Client: What is the target?

Consultant: An SCP-2 sterol transfer family protein from Jatrophihabitans endophyticus, possibly just one domain of it.

Client: The target sequence is MATVEECEDALHRLATRLSDNGEAAPRQARVRRTLSCTVRDLGVVFTGLLDDGKLTGIARASDPQAQVRLELGSDDLLELVDGSLRIGPALATGRVKVGAGVRDLLLLRSLL

The starting minibinder is DEFLFNAIYLEALFESVISNFSEYSEEDFGEAMDLGADFEEIVEKRLEKKYKDKKKAKAYKAFKEAFEEFKRRYERYKKEAA

The predicted pose of the binder on its target:
């Protein structure tokens, strides 16, 4: 079980990683999407904005209308960010739930 | 455990890609292929747990049928592009 601070730090590491990969992405990666991430075991929600392949605006907030919605445990969030857990396996084990359009899920997978 | 929801979601994903094939890019096909293959691999390693529940077994079968159809369509696409 990770802390809220560890989860927030992981999201900022992801944001930094995406910024450091700052070459122009394929056209589909230029989309703008609102994100929410519910961390079940901590009872916290993080929100953010995915814009042109970069993650910004990370905040502890609620956005039930977010275009891309993740629900998972704190340890699973850390594993997704560090690459030790991929979305496919996470879905197969039932550890992650995703609410997204088809292209948005494929885009998210490509960026993790 | 969100497996039932996830299997239904992935079936719908592959049905959408197949039905709207011309609206997706080569990059989309590659990501979809990898996503489906990763999901399938993990479920097959845990086969006994997933097939004990009839709802989960039915959902996985539906996903697998859609994923197999996507693979056939994608192979045809690659041959036509070659």
């Amino acid at each position: 079980m990770a802390t809220v601070e560890e989860c927030e730090d992981a999201l900022h590491r992801l944001a930094t990683r995406l910024s450091d990969n700052g070459e122009a992405a394929p056209r589909q990666a230029r989309v703008r999407r609102t994100l929410s991430c519910t961390v079940r075991d901590l009872g916290v929600v993080f929100t953010g904005l995915l814009d042109d392949g970069k993650l910004t605006g990370i905040a502890r907030a609620s956005d039930p209308q977010a275009q891309v919605r993740l629900e998972l445990g704190s340890d699973d969030l850390l594993e997704l960010v560090d690459g030790s857990l991929r979305i496919g396996p996470a879905l197969a084990t039932g550890r992650v739930k995703v609410g997204a359009g088809v292209r948005d899920l494929l885009l998210l997978r490509s960026l993790l | 455990d969100e497996f039932l929801f996830n299997a239904i979601y992935l079936e719908a994903l592959f049905e959408s890609v197949i039905s709207n094939f011309s609206e997706y890019s080569e990059e989309d096909f590659g990501e979809a292929m990898d996503l489906g293959a990763d999901f399938e691999e993990i479920v097959e390693k845990r086969l006994e747990k997933k097939y004990k529940d009839k709802k989960k077994a039915k959902a996985y079968k539906a996903f697998k049928e859609a994923f197999e159809e996507f693979k056939r369509r994608y192979e045809r696409y690659k041959k036509e592009a070659a």

Where does it sit?

Consultant: Its first two helices lie against the target's helical stretches around Leu91 and Leu106 and the strand and loops between them, a greasy patch bordered by arginines. All structures and binding effects here are computed, not measured.

Client: The first step combines p.Phe5Ala, p.Leu13Val, p.Tyr24Trp and p.Phe39Leu. The old residues touch, respectively, target Lys97; Val102; Val102 and Arg103; and Leu91 and Ala92. Which way does predicted affinity shift?

Consultant: Sharply downward. Trp24 adds target Leu106 and Val13 keeps Val102, but Ala5 loses Lys97 and Leu39 shifts to Gly88 and Pro89. Lost aromatic packing may be responsible, though no swap is isolated.

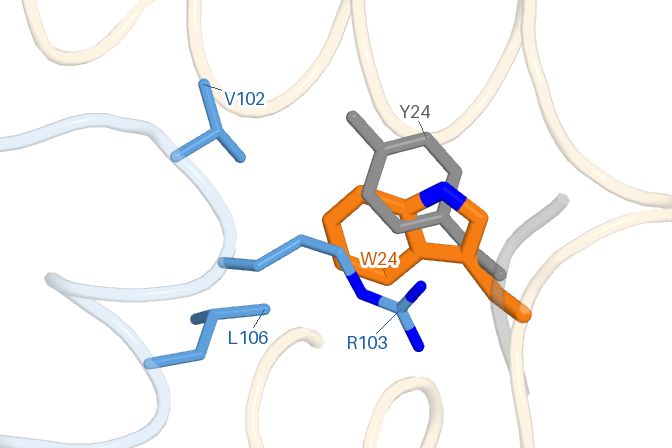
Binder p.Tyr24Trp with target Val102, Arg103 and Leu106; in close-ups, old side chains are gray, new ones orange and target residues blue. Each close-up shows one of several predicted models, with close polar atoms joined by dashes; only those that persist from model to model count as bonds in the text.

Client: Next is p.Glu23Asp, in a loop whose backbone hydrogen-bonds to target Arg103. Would it hurt the grip?

Consultant: No, predicted binding improves, making this the running best. The hydrogen bond stays, and binder Asp28 gains a salt bridge to Arg103. Perhaps the shorter acid lets that pair settle together.

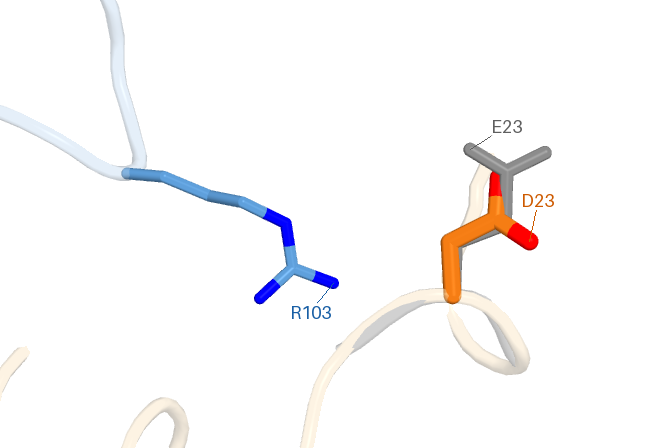
Binder p.Glu23Asp with target Arg103.

Client: Now p.Phe3Tyr, p.Tyr9Asn, p.Leu13Phe and p.Ser25Ala. Phe3 touches target Ala92, Tyr9 Leu105 and the Ala100 backbone, Leu13 Val102, and Ser25 nothing steadily. Better, worse or the same?

Consultant: Far worse, by prediction. Phe13 adds target Leu105 and Leu106, but Asn9 only grazes Val98, and binder Leu10 leaves target Leu91. Losing Tyr9's reach is one plausible cause.

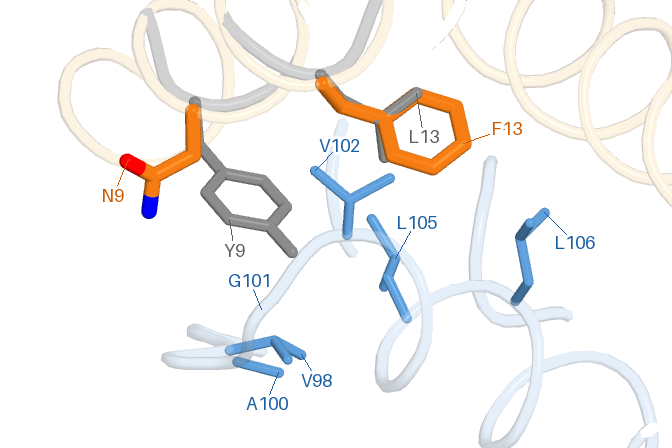
Binder p.Leu13Phe and p.Tyr9Asn with target Val98, Ala100, Val102, Leu105 and Leu106.

Client: Take p.Tyr9Leu, at that same first-helix position, with p.Glu75Ala, in the third helix and without steady target contact. Which direction?

Consultant: Downward; affinity likely drops. Leu9 packs against target Val98 and Leu105 but has no hydroxyl to bond with Ala100. That may cost something, though the distant swap could contribute.

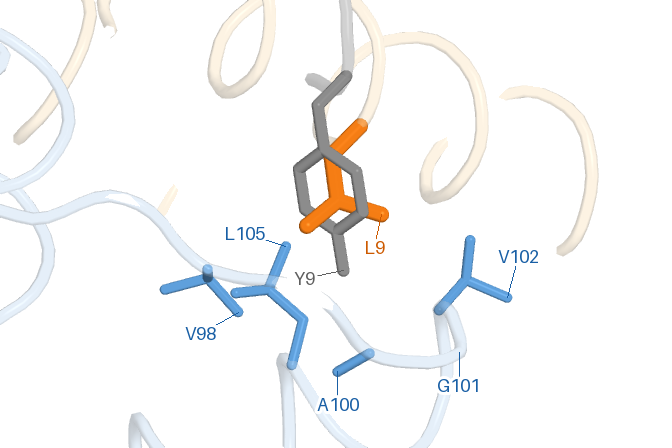
Binder p.Tyr9Leu with target Val98, Ala100 and Leu105.

Client: In the second helix come p.Glu27Lys, p.Asp28Asn, p.Glu31Phe and p.Ala32Arg. The three acids pair with target Arg27, Arg103 and Arg109, and Ala32 touches Leu106. Would binding suffer?

Consultant: Yes, severely in the prediction, which finds no reliable placement for the binder. Removing acids and adding bases probably clashes with this positively charged rim.

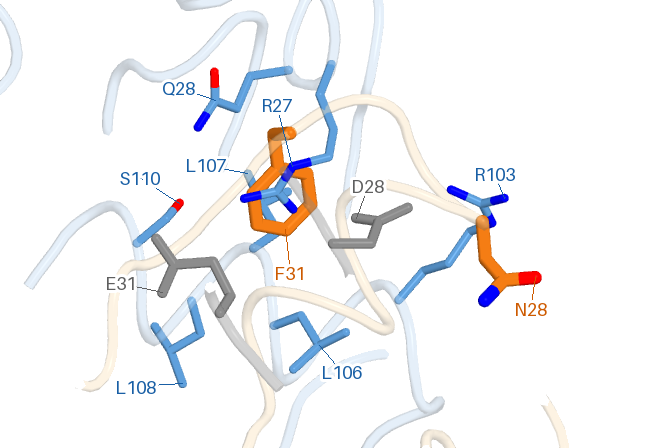
Binder p.Glu31Phe and p.Asp28Asn overlaid on the earlier pose, with target Arg27, Arg103 and Leu106.

Client: How do p.Asn6Arg and p.Glu31Asp compare with the running best? Asn6 hydrogen-bonds to the target backbone at Leu91 and Val96; Glu31 touches Leu106, Ser110 and Arg109.

Consultant: Far worse, computationally, with no trustworthy pose. Arginine may be too long for Asn6's niche, or aspartate too short to reach target Arg109.

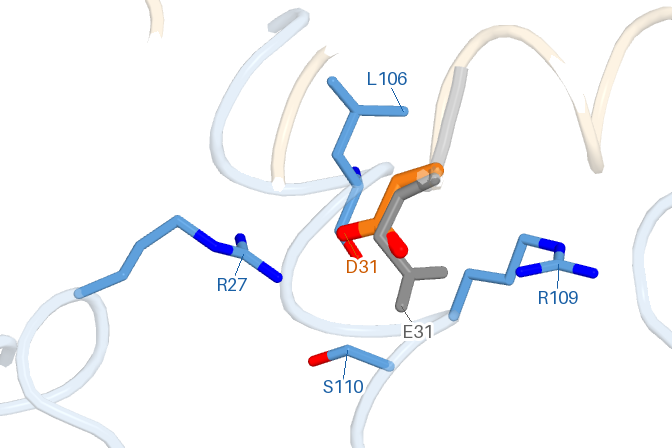
Binder p.Glu31Asp overlaid on the earlier pose, with target Arg27, Leu106, Arg109 and Ser110.

Client: Predict the direction for p.Asp38Glu. This second-helix acid lies against target Gly88 and Pro89 and pairs with Arg109.

Consultant: Neither; affinity is likely about unchanged, and the running best stands. Glu38 adds a salt bridge to target Arg86 but leaves Gly88, possibly an even trade.

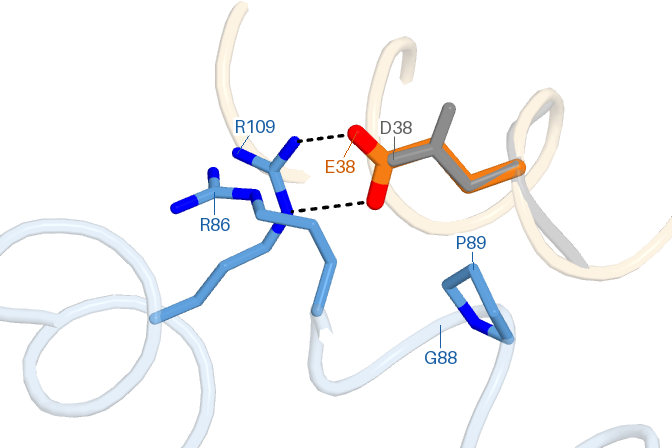
Binder p.Asp38Glu with target Arg86, Gly88, Pro89 and Arg109.

Client: Would p.Tyr9Leu, p.Glu27Ala, p.Asp28Glu and p.Glu31Gln hurt? They replace the tyrosine bonded to target Ala100 and the acids facing Arg27, Arg103 and Arg109.

Consultant: No, predicted binding roughly holds, without displacing the running best. Ala27 loses its contact, Glu28 keeps the bridge to target Arg103, and Gln31 rests on Leu106, Arg109 and Ser110. Added packing around Leu106 may offset the losses, although the earlier, weaker Leu9 variant shows some too.

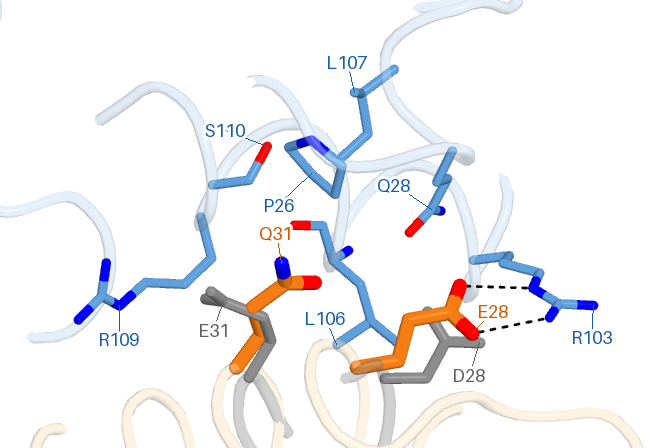
Binder p.Glu31Gln and p.Asp28Glu with target Arg103, Leu106, Arg109 and Ser110.

Client: Consider p.Leu13Ser with p.Asp38Glu. Leu13 touches target Val102; Asp38 touches Gly88, Pro89 and Arg109. Better, worse or the same?

Consultant: Better, as modelled, and both carry forward. Glu38 again bridges target Arg86 and Arg109, but it is neutral alone, which points to Ser13 or the pairing. Serine still touches Val102, while binder Val17 gains Val102 and Tyr9 gains Val98. A smaller side chain may let the helix nestle closer.

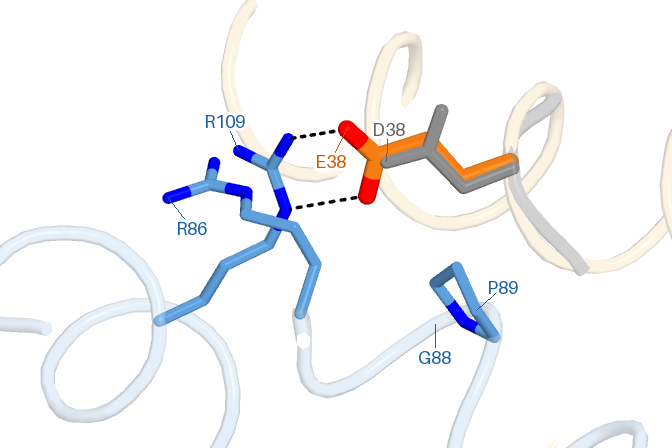
Binder p.Asp38Glu with target Arg86, Gly88, Pro89 and Arg109.

Client: Next come p.Tyr9Pro, p.Tyr24Phe, p.Leu35Asn and p.Glu38Asp. Tyr9 meets target Val98, Ala100 and Leu105; Tyr24, Val102 and Arg103; Leu35, Leu105 and Arg109; Glu38, Arg86, Pro89 and Arg109. Which way?

Consultant: Predicted affinity falls steeply, and the pose becomes uncertain. Proline could disrupt the first helix, and asparagine poorly replaces a greasy leucine, but the effects are inseparable.

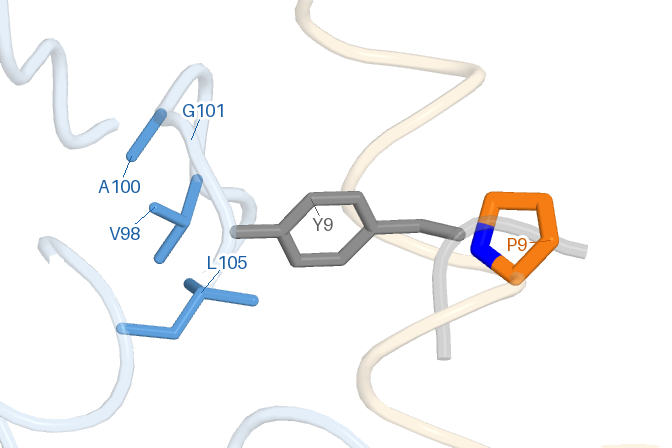
Binder p.Tyr9Pro with target Val98, Ala100, Gly101 and Leu105.

Client: Would p.Tyr9Trp, p.Leu10Glu, p.Asp23Glu and p.Phe39Tyr hurt? Besides Tyr9's contacts, Leu10 and Phe39 cover target Leu91, and Asp23's backbone bonds to Arg103.

Consultant: Yes, expected binding weakens greatly, with no dependable pose. Putting a charge and a hydroxyl against hydrophobic target Leu91 is plausibly costly, as is crowding position 9.

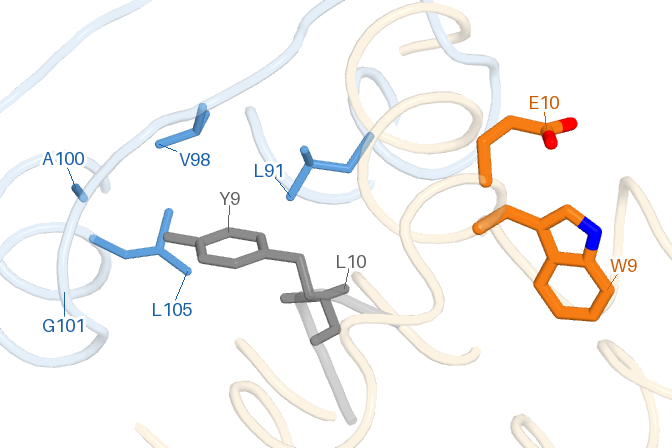
Binder p.Tyr9Trp and p.Leu10Glu overlaid on the earlier pose, with target Leu91, Val98, Ala100 and Leu105.

Client: How does p.Glu2Phe compare? Glu2, just before the first helix, touches target Gly94 and Lys97 and sits near the like-charged Glu71.

Consultant: Far worse in the prediction, with no convincing arrangement of the pair. Removing a repulsion sounds helpful, and the contacts don't explain this result.

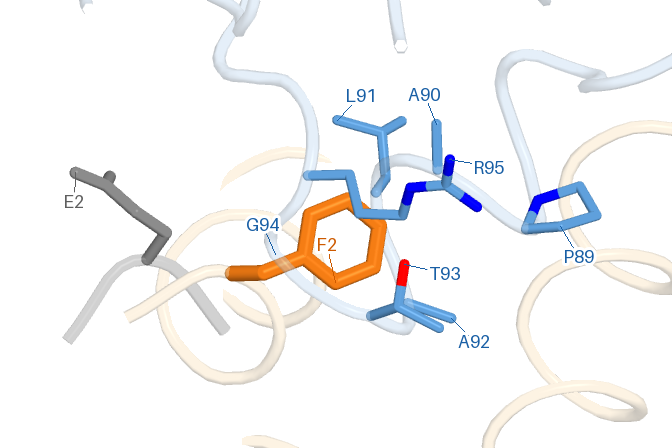
Binder p.Glu2Phe overlaid on the earlier pose, with target Thr93, Gly94 and Arg95.

Client: Predict the direction for p.Tyr9Val alone, replacing the ring that meets target Val98, Leu105 and the Ala100 backbone.

Consultant: Strongly downward; affinity likely drops. Val9 merely brushes those residues and loses the hydrogen bond, while binder Leu10 leaves target Leu91. This isolates position 9, where valine seems too short.

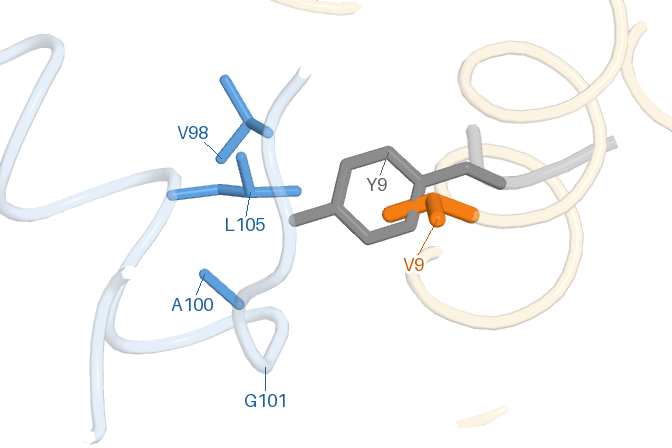
Binder p.Tyr9Val with target Val98, Ala100, Gly101 and Leu105.

Client: Would p.Asp23Glu, p.Tyr24Phe, p.Asp34Glu and p.Glu38Phe hurt? Asp23 and Tyr24 meet target Arg103, Asp34 grazes Arg109, and Glu38 bridges Arg86 and Arg109.

Consultant: Yes, predicted binding is much weaker and the placement unreliable. Phenylalanine cannot form Glu38's salt bridges, and the step undoes the helpful Asp23; both may matter.

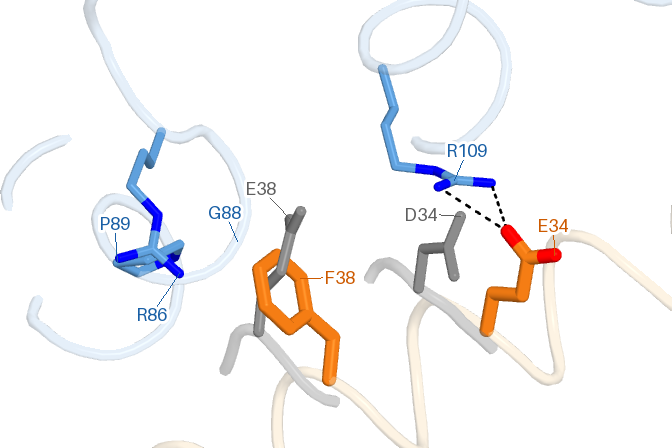
Binder p.Glu38Phe and p.Asp34Glu with target Arg86, Pro89 and Arg109.

Client: Are p.Phe5Tyr and p.Asp34Tyr better, worse or the same? Phe5 rests on target Lys97, and Asp34 skims Arg109.

Consultant: About the same, by prediction, so neither carries forward. Tyr5 keeps target Lys97 and Tyr34 leans on Arg109, suggesting tolerant edge positions.

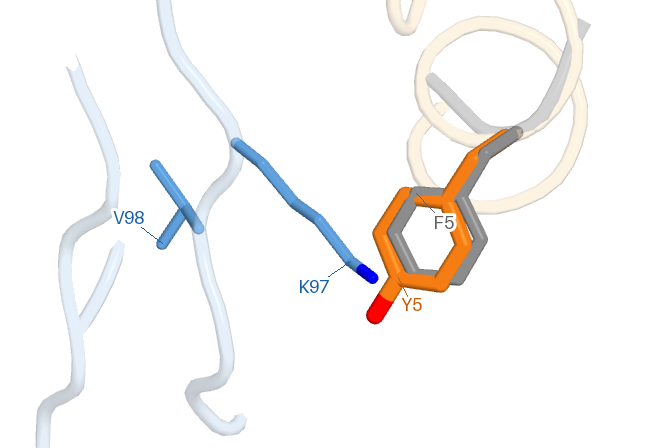
Binder p.Phe5Tyr with target Lys97 and Val98.

Client: Now p.Glu2Phe, p.Phe5Glu, p.Ser16Glu and p.Ile42Val. Glu2 and Phe5 touch target Lys97, Ser16 grazes Val102, and Ile42 touches Pro89 and Ala92. Which direction?

Consultant: Upward; affinity likely rises, and this becomes the running best. Phe2 packs against target Arg40, Glu71, Gly94, Val96 and Lys97, with a backbone hydrogen bond to Gly94. Glu5 has no steady contact, Glu16 rests on Val102, and Val42 keeps isoleucine's partners. Since Phe2 alone fares badly, context matters: perhaps removing Phe5 frees room near Lys97, but no swap earns sole credit.

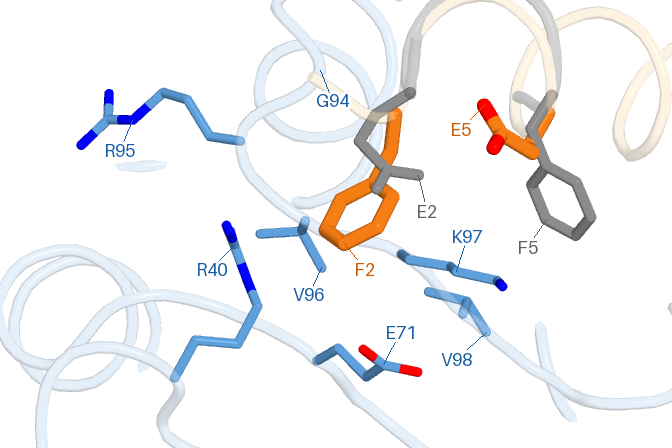
Binder p.Glu2Phe and p.Phe5Glu with target Arg40, Glu71, Gly94, Val96 and Lys97.

Client: Would p.Asp1Leu and p.Glu31Arg hurt? Asp1 brushes target Thr93 and Gly94; Glu31 bridges Arg27 and Arg109 and touches Leu106 and Ser110.

Consultant: Yes, modelled binding weakens greatly. Leu1 gains target Arg40 and a backbone bond to Gly94, but Arg31 keeps only the packing. A positive charge between target arginines is the likelier culprit, though it isn't isolated.

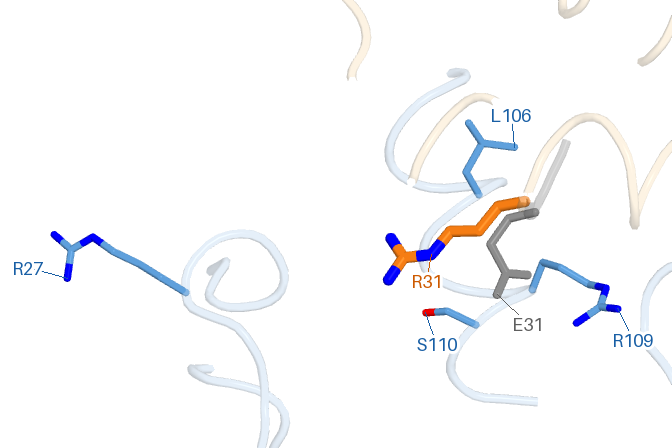
Binder p.Glu31Arg with target Arg27, Leu106, Arg109 and Ser110.

Client: Which design is best overall?

Consultant: The one carrying p.Glu2Phe, p.Phe5Glu, p.Leu13Ser, p.Ser16Glu, p.Glu23Asp, p.Asp38Glu and p.Ile42Val. It is predicted to bind far better than the start, with a confidently modelled interface.

Its sequence is DFFLENAIYLEASFEEVISNFSDYSEEDFGEAMDLGAEFEEVVEKRLEKKYKDKKKAKAYKAFKEAFEEFKRRYERYKKEAA

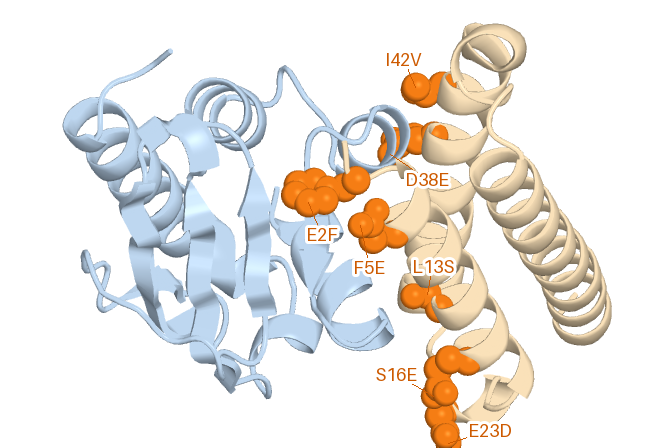
The final complex, with the target pale blue, the binder pale orange and side chains that differ from the start as orange spheres.

Client: What does this target want from a binder?

Consultant: The predictions favor a greasy center with an acidic rim. Binder Leu10 and Phe39 cover target Leu91, and Leu35 covers Leu105. Asn6 and Tyr9 hydrogen-bond to the target's backbone, with tyrosine also supplying bulk. Binder Asp28, Glu31 and Glu38 meet the target's arginines, while Asp23 and Tyr24 sit by Arg103. Serine suits binder position 13 beside target Val102, and phenylalanine suits position 2 only with its accompanying swaps.

The predictions disfavor a short side chain at binder position 9. Less certainly, since those swaps come in groups, they disfavor positive charges facing the target's arginines and polar replacements in the greasy center.